Q: The target is a PCI domain-containing protein from Mesangiospermae: MDPKLTEVAQLFERFKAAFVRNDFDTCSNFLSQLKVKLTEFGSLPPLFQDTPNAVKELTLARDIYEHAVVLSVKIEDQDAFERDFFQLKSYYVDARYVINCLN

The starting minibinder is: SVAATKYRVRRLKTLIKDYKEFIKDLQKIVRDNKAIVKADPNDQEAIDRVATTKSFVAVVKIALVKAKRKLAAAKAKLKSQ

A model of the two together, with the target as the first chain:
Amino acid sequence: MDPKLTEVAQLFERFKAAFVRNDFDTCSNFLSQLKVKLTEFGSLPPLFQDTPNAVKELTLARDIYEHAVVLSVKIEDQDAFERDFFQLKSYYVDARYVINCLN
Amino acid sequence: SVAATKYRVRRLKTLIKDYKEFIKDLQKIVRDNKAIVKADPNDQEAIDRVATTKSFVAVVKIALVKAKRKLAAAKAKLKSQ
């Protein structure tokens, strides 16, 4: 498994654990780190590079941004909601044919 | 200022359009995954996708209502300037 993909997946599991316990400050810290690490994936919008891990990278990034949108609602941060919504939309409008191979 | 209010009106109209399109896309995902569940009731990934996506539809619908209220207020301000 790609070490970068494994690292992001592990950090996202920590984010989800904090999310379940409503520790939204910890969630926000992990999300900032996750967003930086996501810039290292070539398959994500806008590049859409065809990589061996493209489907896993796109699925993971979609799941991360879905949680980011929900987090922004829970912390009542409208500016974060609009930014994260805009990013998440890319995974439904521009990348959906790749992700639709999974669901 | 009038210019600032005009910009806010334009921005809110774009945002509302984007929210409506996203709801439409999310509802299609719900329908597609419901069909998967109907064909295989043990497909937990599809079951989870239905539940998660319905939750996002609800969230975006709330955001859409808020944006429409802000647009009405911005239009009223523009008319009074």
């Amino acid at each position: 498994m790609d070490p970068k993909l494994t690292e992001v997946a592990q950090l996202f599991e920590r984010f989800k654990a904090a999310f379940v316990r409503n520790d939204f400050d910890t969630c926000s810290n992990f999300l900032s780190q996750l967003k930086v690490k996501l810039t290292e994936f070539g398959s994500l919008p806008p590049l859409f590079q065809d990589t061996p891990n493209a489907v896993k990278e796109l699925t993971l990034a979609r799941d991360i941004y879905e949680h980011a949108v929900v987090l922004s609602v829970k912390i009542e941060d409208q500016d974060a909601f609009e930014r994260d919504f805009f990013q998440l939309k890319s995974y439904y409008v521009d990348a959906r044919y790749v992700i639709n191979c999974l669901n | 200022s009038v210019a600032a209010t005009k910009y806010r009106v334009r921005r809110l109209k774009t945002l509302i359009k984007d929210y409506k399109e996203f709801i439409k896309d999310l509802q299609k995902i719900v329908r597609d995954n419901k069909a998967i569940v109907k064909a295989d009731p043990n497909d937990q990934e599809a079951i989870d996708r239905v539940a998660t996506t319905k939750s996002f539809v609800a969230v975006v619908k709330i955001a859409l209502v808020k944006a429409k209220r802000k647009l009405a207020a911005a239009k009223a301000k523009l008319k009074s300037q």

A: Every structure and binding effect discussed here is computed rather than measured.

Q: What does Glu45Ala/Arg49Lys do to the binder?

A: In helix 2, Glu45 has no steady contact, while Arg49 forms salt bridges with target Asp63 and Glu66. The design is predicted to bind more weakly, with no reliable placement. Lysine keeps the charge, so arginine's reach may matter, though either substitution could be responsible.

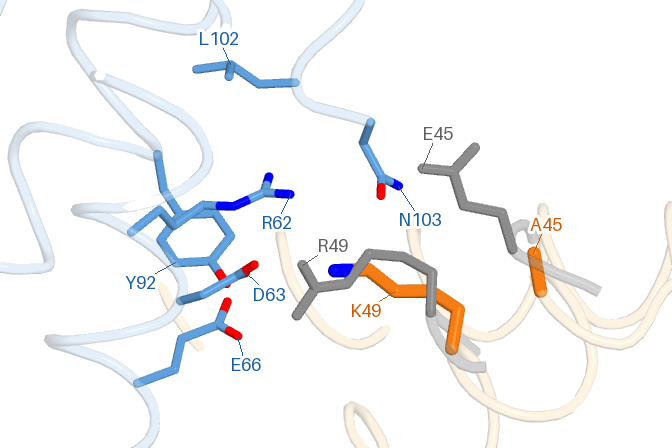
Arg49Lys and Glu45Ala near target Arg62, Asp63 and Glu66, with old side chains gray, new ones orange and target residues blue. Dashes in these pictures mark polar contacts in a single prediction; the discussion ignores those that don't recur across predictions.

Q: And Lys79Ala?

A: Lys79, near the end of helix 2, makes no lasting target contact. Predicted binding is essentially unchanged. Alanine makes none either, and binder Arg49 loses its bridge to target Asp63 at little apparent cost. The starting design stays.

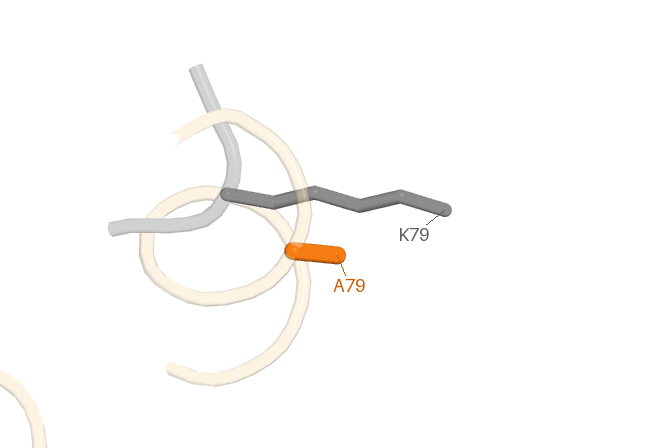
Lys79Ala, with no target residue close enough to draw.

Q: What about Arg11Asn/Glu21Asp/Phe22Ser in helix 1?

A: Arg11 pairs with target Glu82, Glu21 has no steady partner, and Phe22 rests against target Phe85, Leu88 and Tyr92. These substitutions are predicted to diminish binding, leaving the docking uncertain. Removing both a charge pair and a large hydrophobic ring is the likely cause.

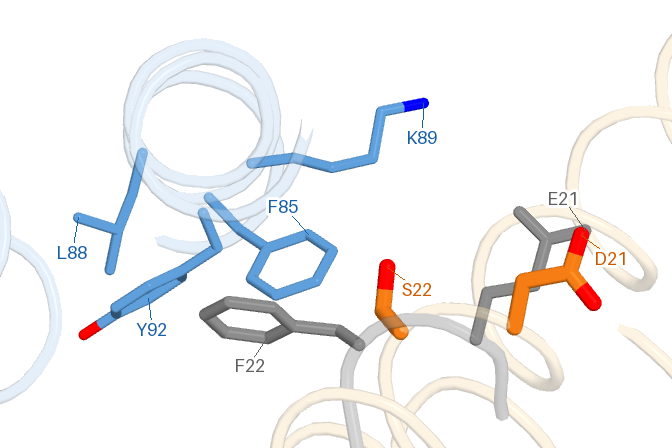
Phe22Ser and Glu21Asp beside target Phe85, Leu88, Lys89 and Tyr92.

Q: How does Val59Ile fare?

A: Val59, in helix 2, touches target Val73. The design is predicted to bind far more tightly and becomes the current lead. Ile59 reaches target Phe81, and binder Leu15 and Asp18 gain contact with target Phe86. The extra carbon probably fills the hydrophobic interface better.

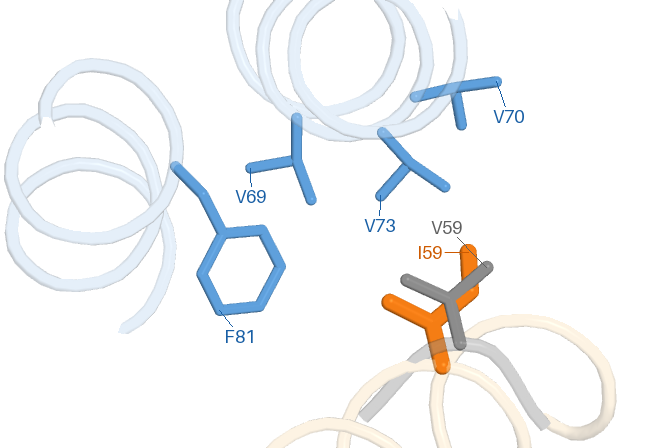
Val59Ile among target Val69, Val70, Val73 and Phe81.

Q: What happens with Tyr19Asp/Leu26Ile?

A: In helix 1, Tyr19 lies against target Phe81 and Phe85, and Leu26 against target Tyr92. The pair is predicted to diminish binding sharply. Ile26 keeps its partner, but Asp19 only grazes Phe85. A short, charged side chain probably covers those rings poorly.

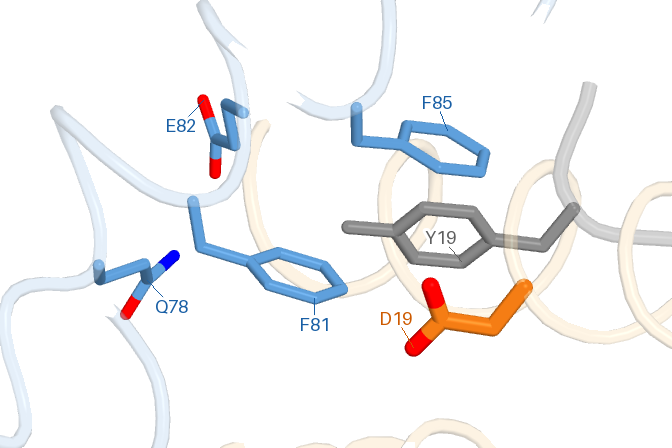
Tyr19Asp near target Gln78, Phe81, Glu82 and Phe85.

Q: And Tyr19Asn/Phe56Trp/Ala63Val?

A: Besides Tyr19's aromatic contacts, Phe56 meets target Glu66, Val69, Val70 and Leu88, and Ala63 meets target Phe81. This design is predicted to bind much more weakly, and no dependable arrangement emerges. Losing the tyrosine ring could explain that, as could crowding from two larger side chains in helix 2.

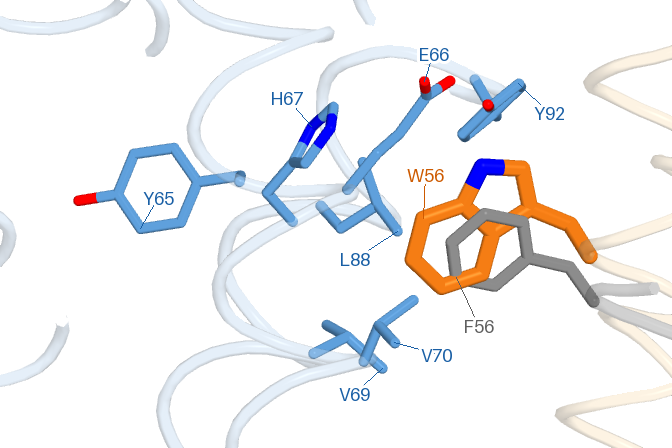
Phe56Trp near target Glu66, Val69, Val70 and Leu88.

Q: What does Tyr19Arg/Phe22Asp do?

A: Tyr19 covers target Phe81 and Phe85, and Phe22 now touches target Phe85, Lys89 and Tyr92. The change is predicted to diminish binding greatly. The binder shifts, with Arg19 bridging to target Glu82 and Asp22 to target Lys89. Salt bridges seem a poor exchange for burying two aromatic rings.

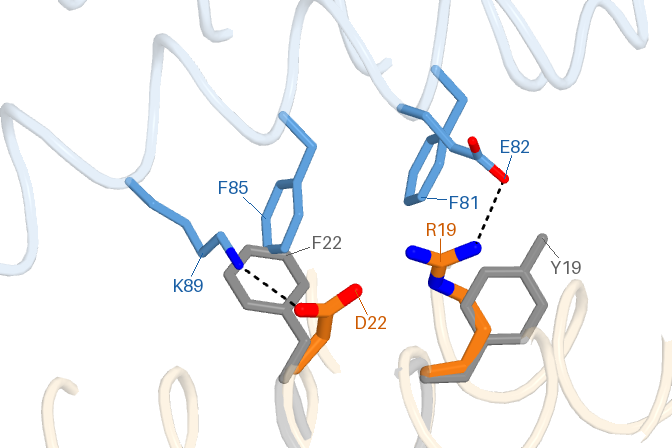
Phe22Asp and Tyr19Arg with target Phe81, Glu82, Phe85 and Lys89, the old binder overlaid on the new pose.

Q: How about Thr14Gln/Asp32Glu/Glu45Arg?

A: None of the three original residues touches the target consistently. Together the substitutions are predicted to boost binding, and this becomes the current lead. The new residues also lack steady contacts, although binder Phe22 regains target Leu88. Helix stability or overall charge might contribute, but the contacts offer no clear explanation.

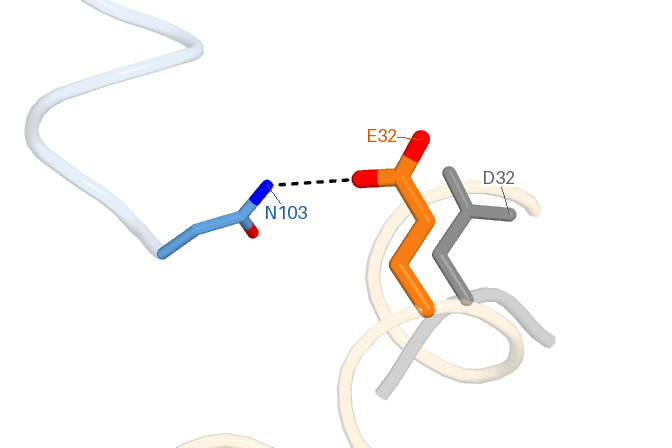
Asp32Glu near target Asn103.

Q: What comes of Leu26Arg/Arg49Met?

A: Leu26 leans on target Tyr92. Arg49 lies against target Arg62, bridges to Glu66 and hydrogen-bonds to Tyr92. The design is predicted to bind far more weakly. Arg26 still meets Tyr92, but Met49 merely brushes target Asn103. Methionine cannot supply arginine's polar bonds, which probably hurts, though the new charge at 26 may too.

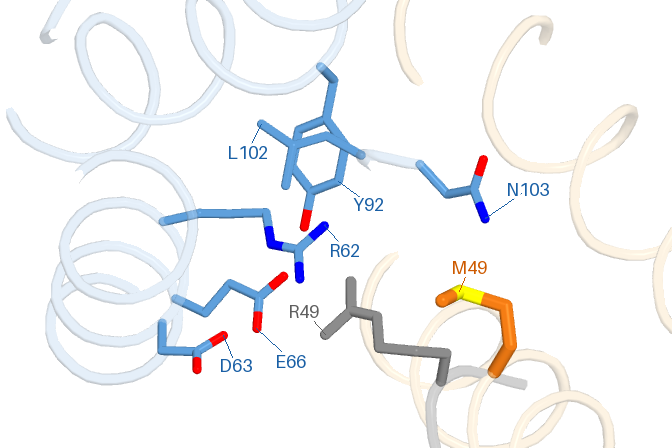
Arg49Met near target Arg62, Asp63, Glu66, Tyr92 and Asn103.

Q: And Glu32Asn alone?

A: Glu32, in helix 1, has no regular target partner. The substitution is predicted to diminish binding substantially. Asn32 has no partner either, but binder Glu21 and Phe22 lose target Lys89, and binder Val60 loses target Phe85. The effect looks indirect, perhaps because asparagine favors helices less than glutamate.

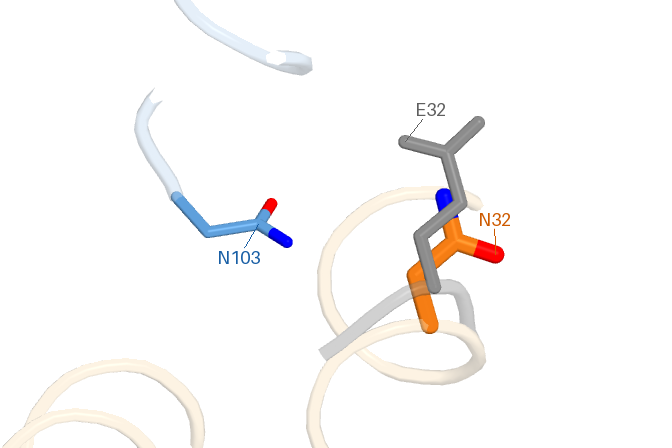
Glu32Asn near target Asn103.

Q: What about Glu32Asp/Arg45Lys/Lys54Glu?

A: All three positions lack stable target contacts. The design is predicted to bind much more weakly than the current lead. The replacements make no steady contacts either, so the interface does not explain it. Aspartate, like asparagine, is a poorer helix former, but the charge reversal at 54 is another candidate.

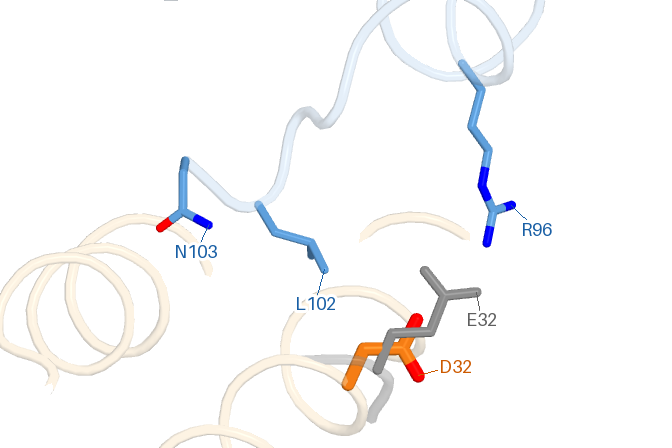
Glu32Asp near target Arg96, Leu102 and Asn103.

Q: How does Gln14Thr/Glu21Val/Arg45Lys compare?

A: Of these, only Glu21 has a steady partner, a salt bridge with target Lys89. The combination is predicted to diminish binding. Val21 loses that bridge, Thr14 stays unengaged, and Lys45 just skims target Leu102 and Asn103. The missing bridge is plausibly to blame, along with two β-branched residues ill suited to a helix.

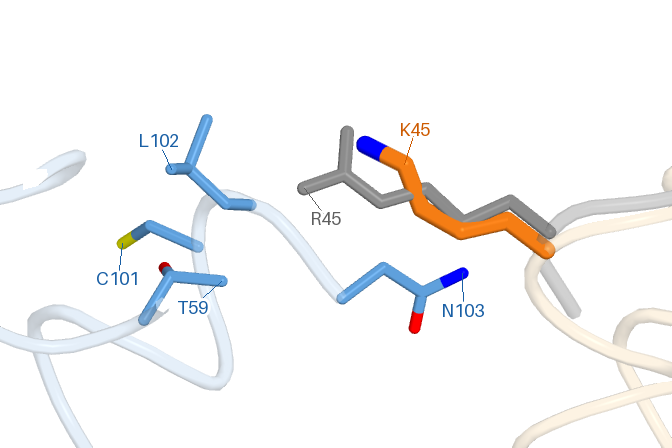
Arg45Lys near target Leu102 and Asn103.

Q: And Tyr19Glu/Phe22Leu/Glu32Arg?

A: Tyr19 contacts target Phe81 and Phe85, Phe22 contacts target Phe85, Leu88, Lys89 and Tyr92, and Glu32 has no fixed partner. This design is predicted to bind far more weakly, with no trustworthy binding position. Losing both rings is again a likely cause, though the change at 32 could contribute.

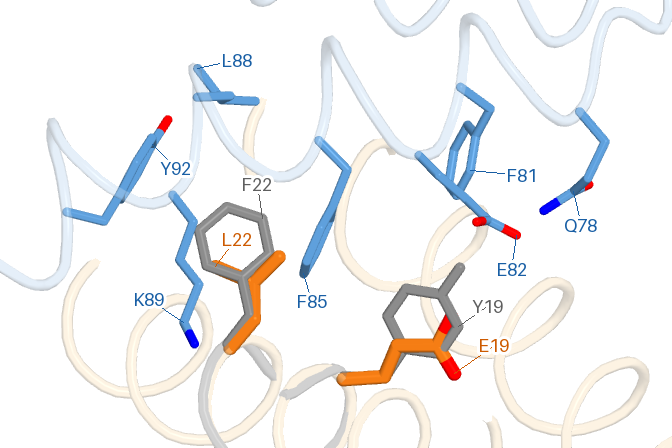
Phe22Leu and Tyr19Glu overlaid on the earlier pose, beside target Phe81, Phe85, Leu88 and Tyr92.

Q: What does Asp18Leu/Phe56Met do?

A: Asp18, in helix 1, bridges to target Lys89, and Phe56 sits against target Glu66, Val69, Val70 and Leu88. The design is predicted to bind more tightly and is now the current lead.

The binder repositions. Leu18 nestles against target Phe81, Glu82 and Phe85, and Met56 against target Glu66, His67 and Val70. Binder Arg11 gains a backbone hydrogen bond with target Gln78 and a bridge to Asp79, while binder Phe22 leaves target Lys89 and Tyr92. Leucine probably suits the aromatic patch better than aspartate, and flexible methionine may accommodate the shift, but their effects cannot be separated.

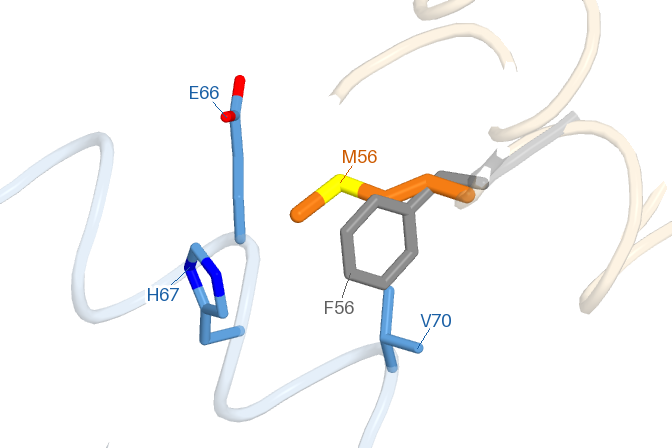
Phe56Met with target Glu66, His67 and Val70, the old binder overlaid on the new pose.

Q: What about Leu15Ser/Ile29Tyr/Ala63Ser?

A: Leu15 touches target Gln78 and Phe81, Ile29 touches target Tyr92 and Leu102, and Ala63 scarcely reaches target Val73. Predicted binding stays about level, so the current lead stands. Ser15 hydrogen-bonds to Gln78, Tyr29 meets Tyr92 and Asn103, and Ser63 remains marginal. These new contacts may offset the lost ones.

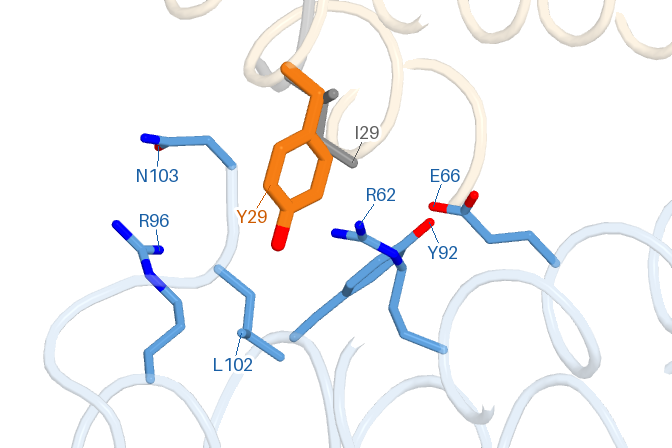
Ile29Tyr near target Tyr92, Leu102 and Asn103.

Q: And Gln14Arg/Tyr19Leu/Lys70Trp?

A: Gln14 grazes target Glu82, Tyr19 now rests on target Val73 and Phe81, and Lys70 pairs with target Glu76. These substitutions are predicted to diminish binding markedly. In a shifted pose, Arg14 has no steady partner, Leu19 meets target Phe81 and Phe85, and Trp70 lies against target Glu76 and Gln78. Binder Arg11 and Leu15 lose Gln78. Hydrophobicity alone may not replace tyrosine's shape, although the lost salt bridge could also matter.

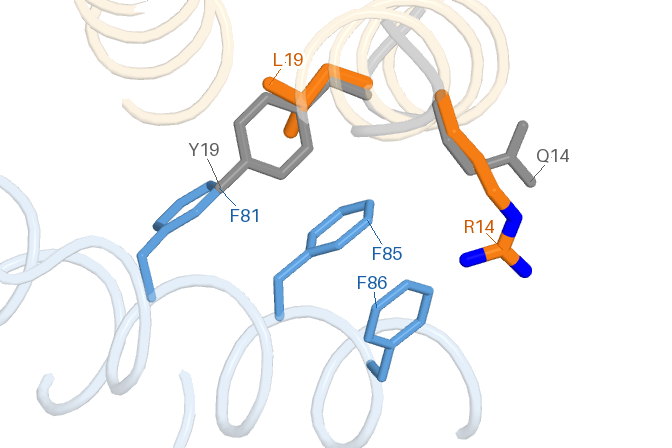
Tyr19Leu and Gln14Arg with target Phe81, Phe85 and Phe86, the old binder overlaid on the new pose.

Q: Which design is best overall?

A: The one carrying Thr14Gln/Asp18Leu/Asp32Glu/Glu45Arg/Phe56Met/Val59Ile is predicted to bind far more tightly than the start, with a confidently modelled interface: SVAATKYRVRRLKQLIKLYKEFIKDLQKIVRENKAIVKADPNDQRAIDRVATTKSMVAIVKIALVKAKRKLAAAKAKLKSQ

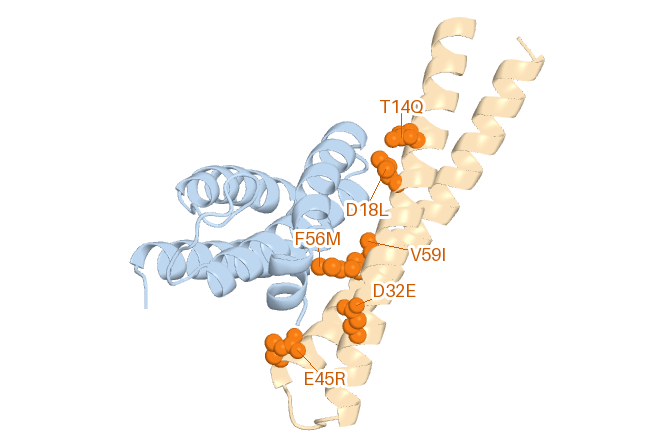
The final complex, with the target pale blue, the binder pale orange and substituted side chains as orange spheres.

Q: What does this target want from a binder?

A: The predictions favor hydrophobic cover for target Val69, Val70, Val73, Phe81, Phe85 and Leu88, supplied by binder Leu18, Tyr19, Phe22, Met56 and Ile59. Aromatic rings appear to suit 19 and 22, and aliphatic side chains 18 and 59, though only Val59Ile is isolated among these substitutions.

Around that core, they favor complementary charges: binder Arg11 for target Asp79 and Glu82, Arg49 for target Glu66, Asp25 for target Lys89, and Lys66 and Lys70 for target Glu76. Binder Arg45 hydrogen-bonds to the backbone of target Asn103, while positions 15 and 29 seem more tolerant.

The predictions argue against small or charged residues at 19 and 22, replacing Arg49, and shortening Glu32, which appears to matter even without a steady target contact.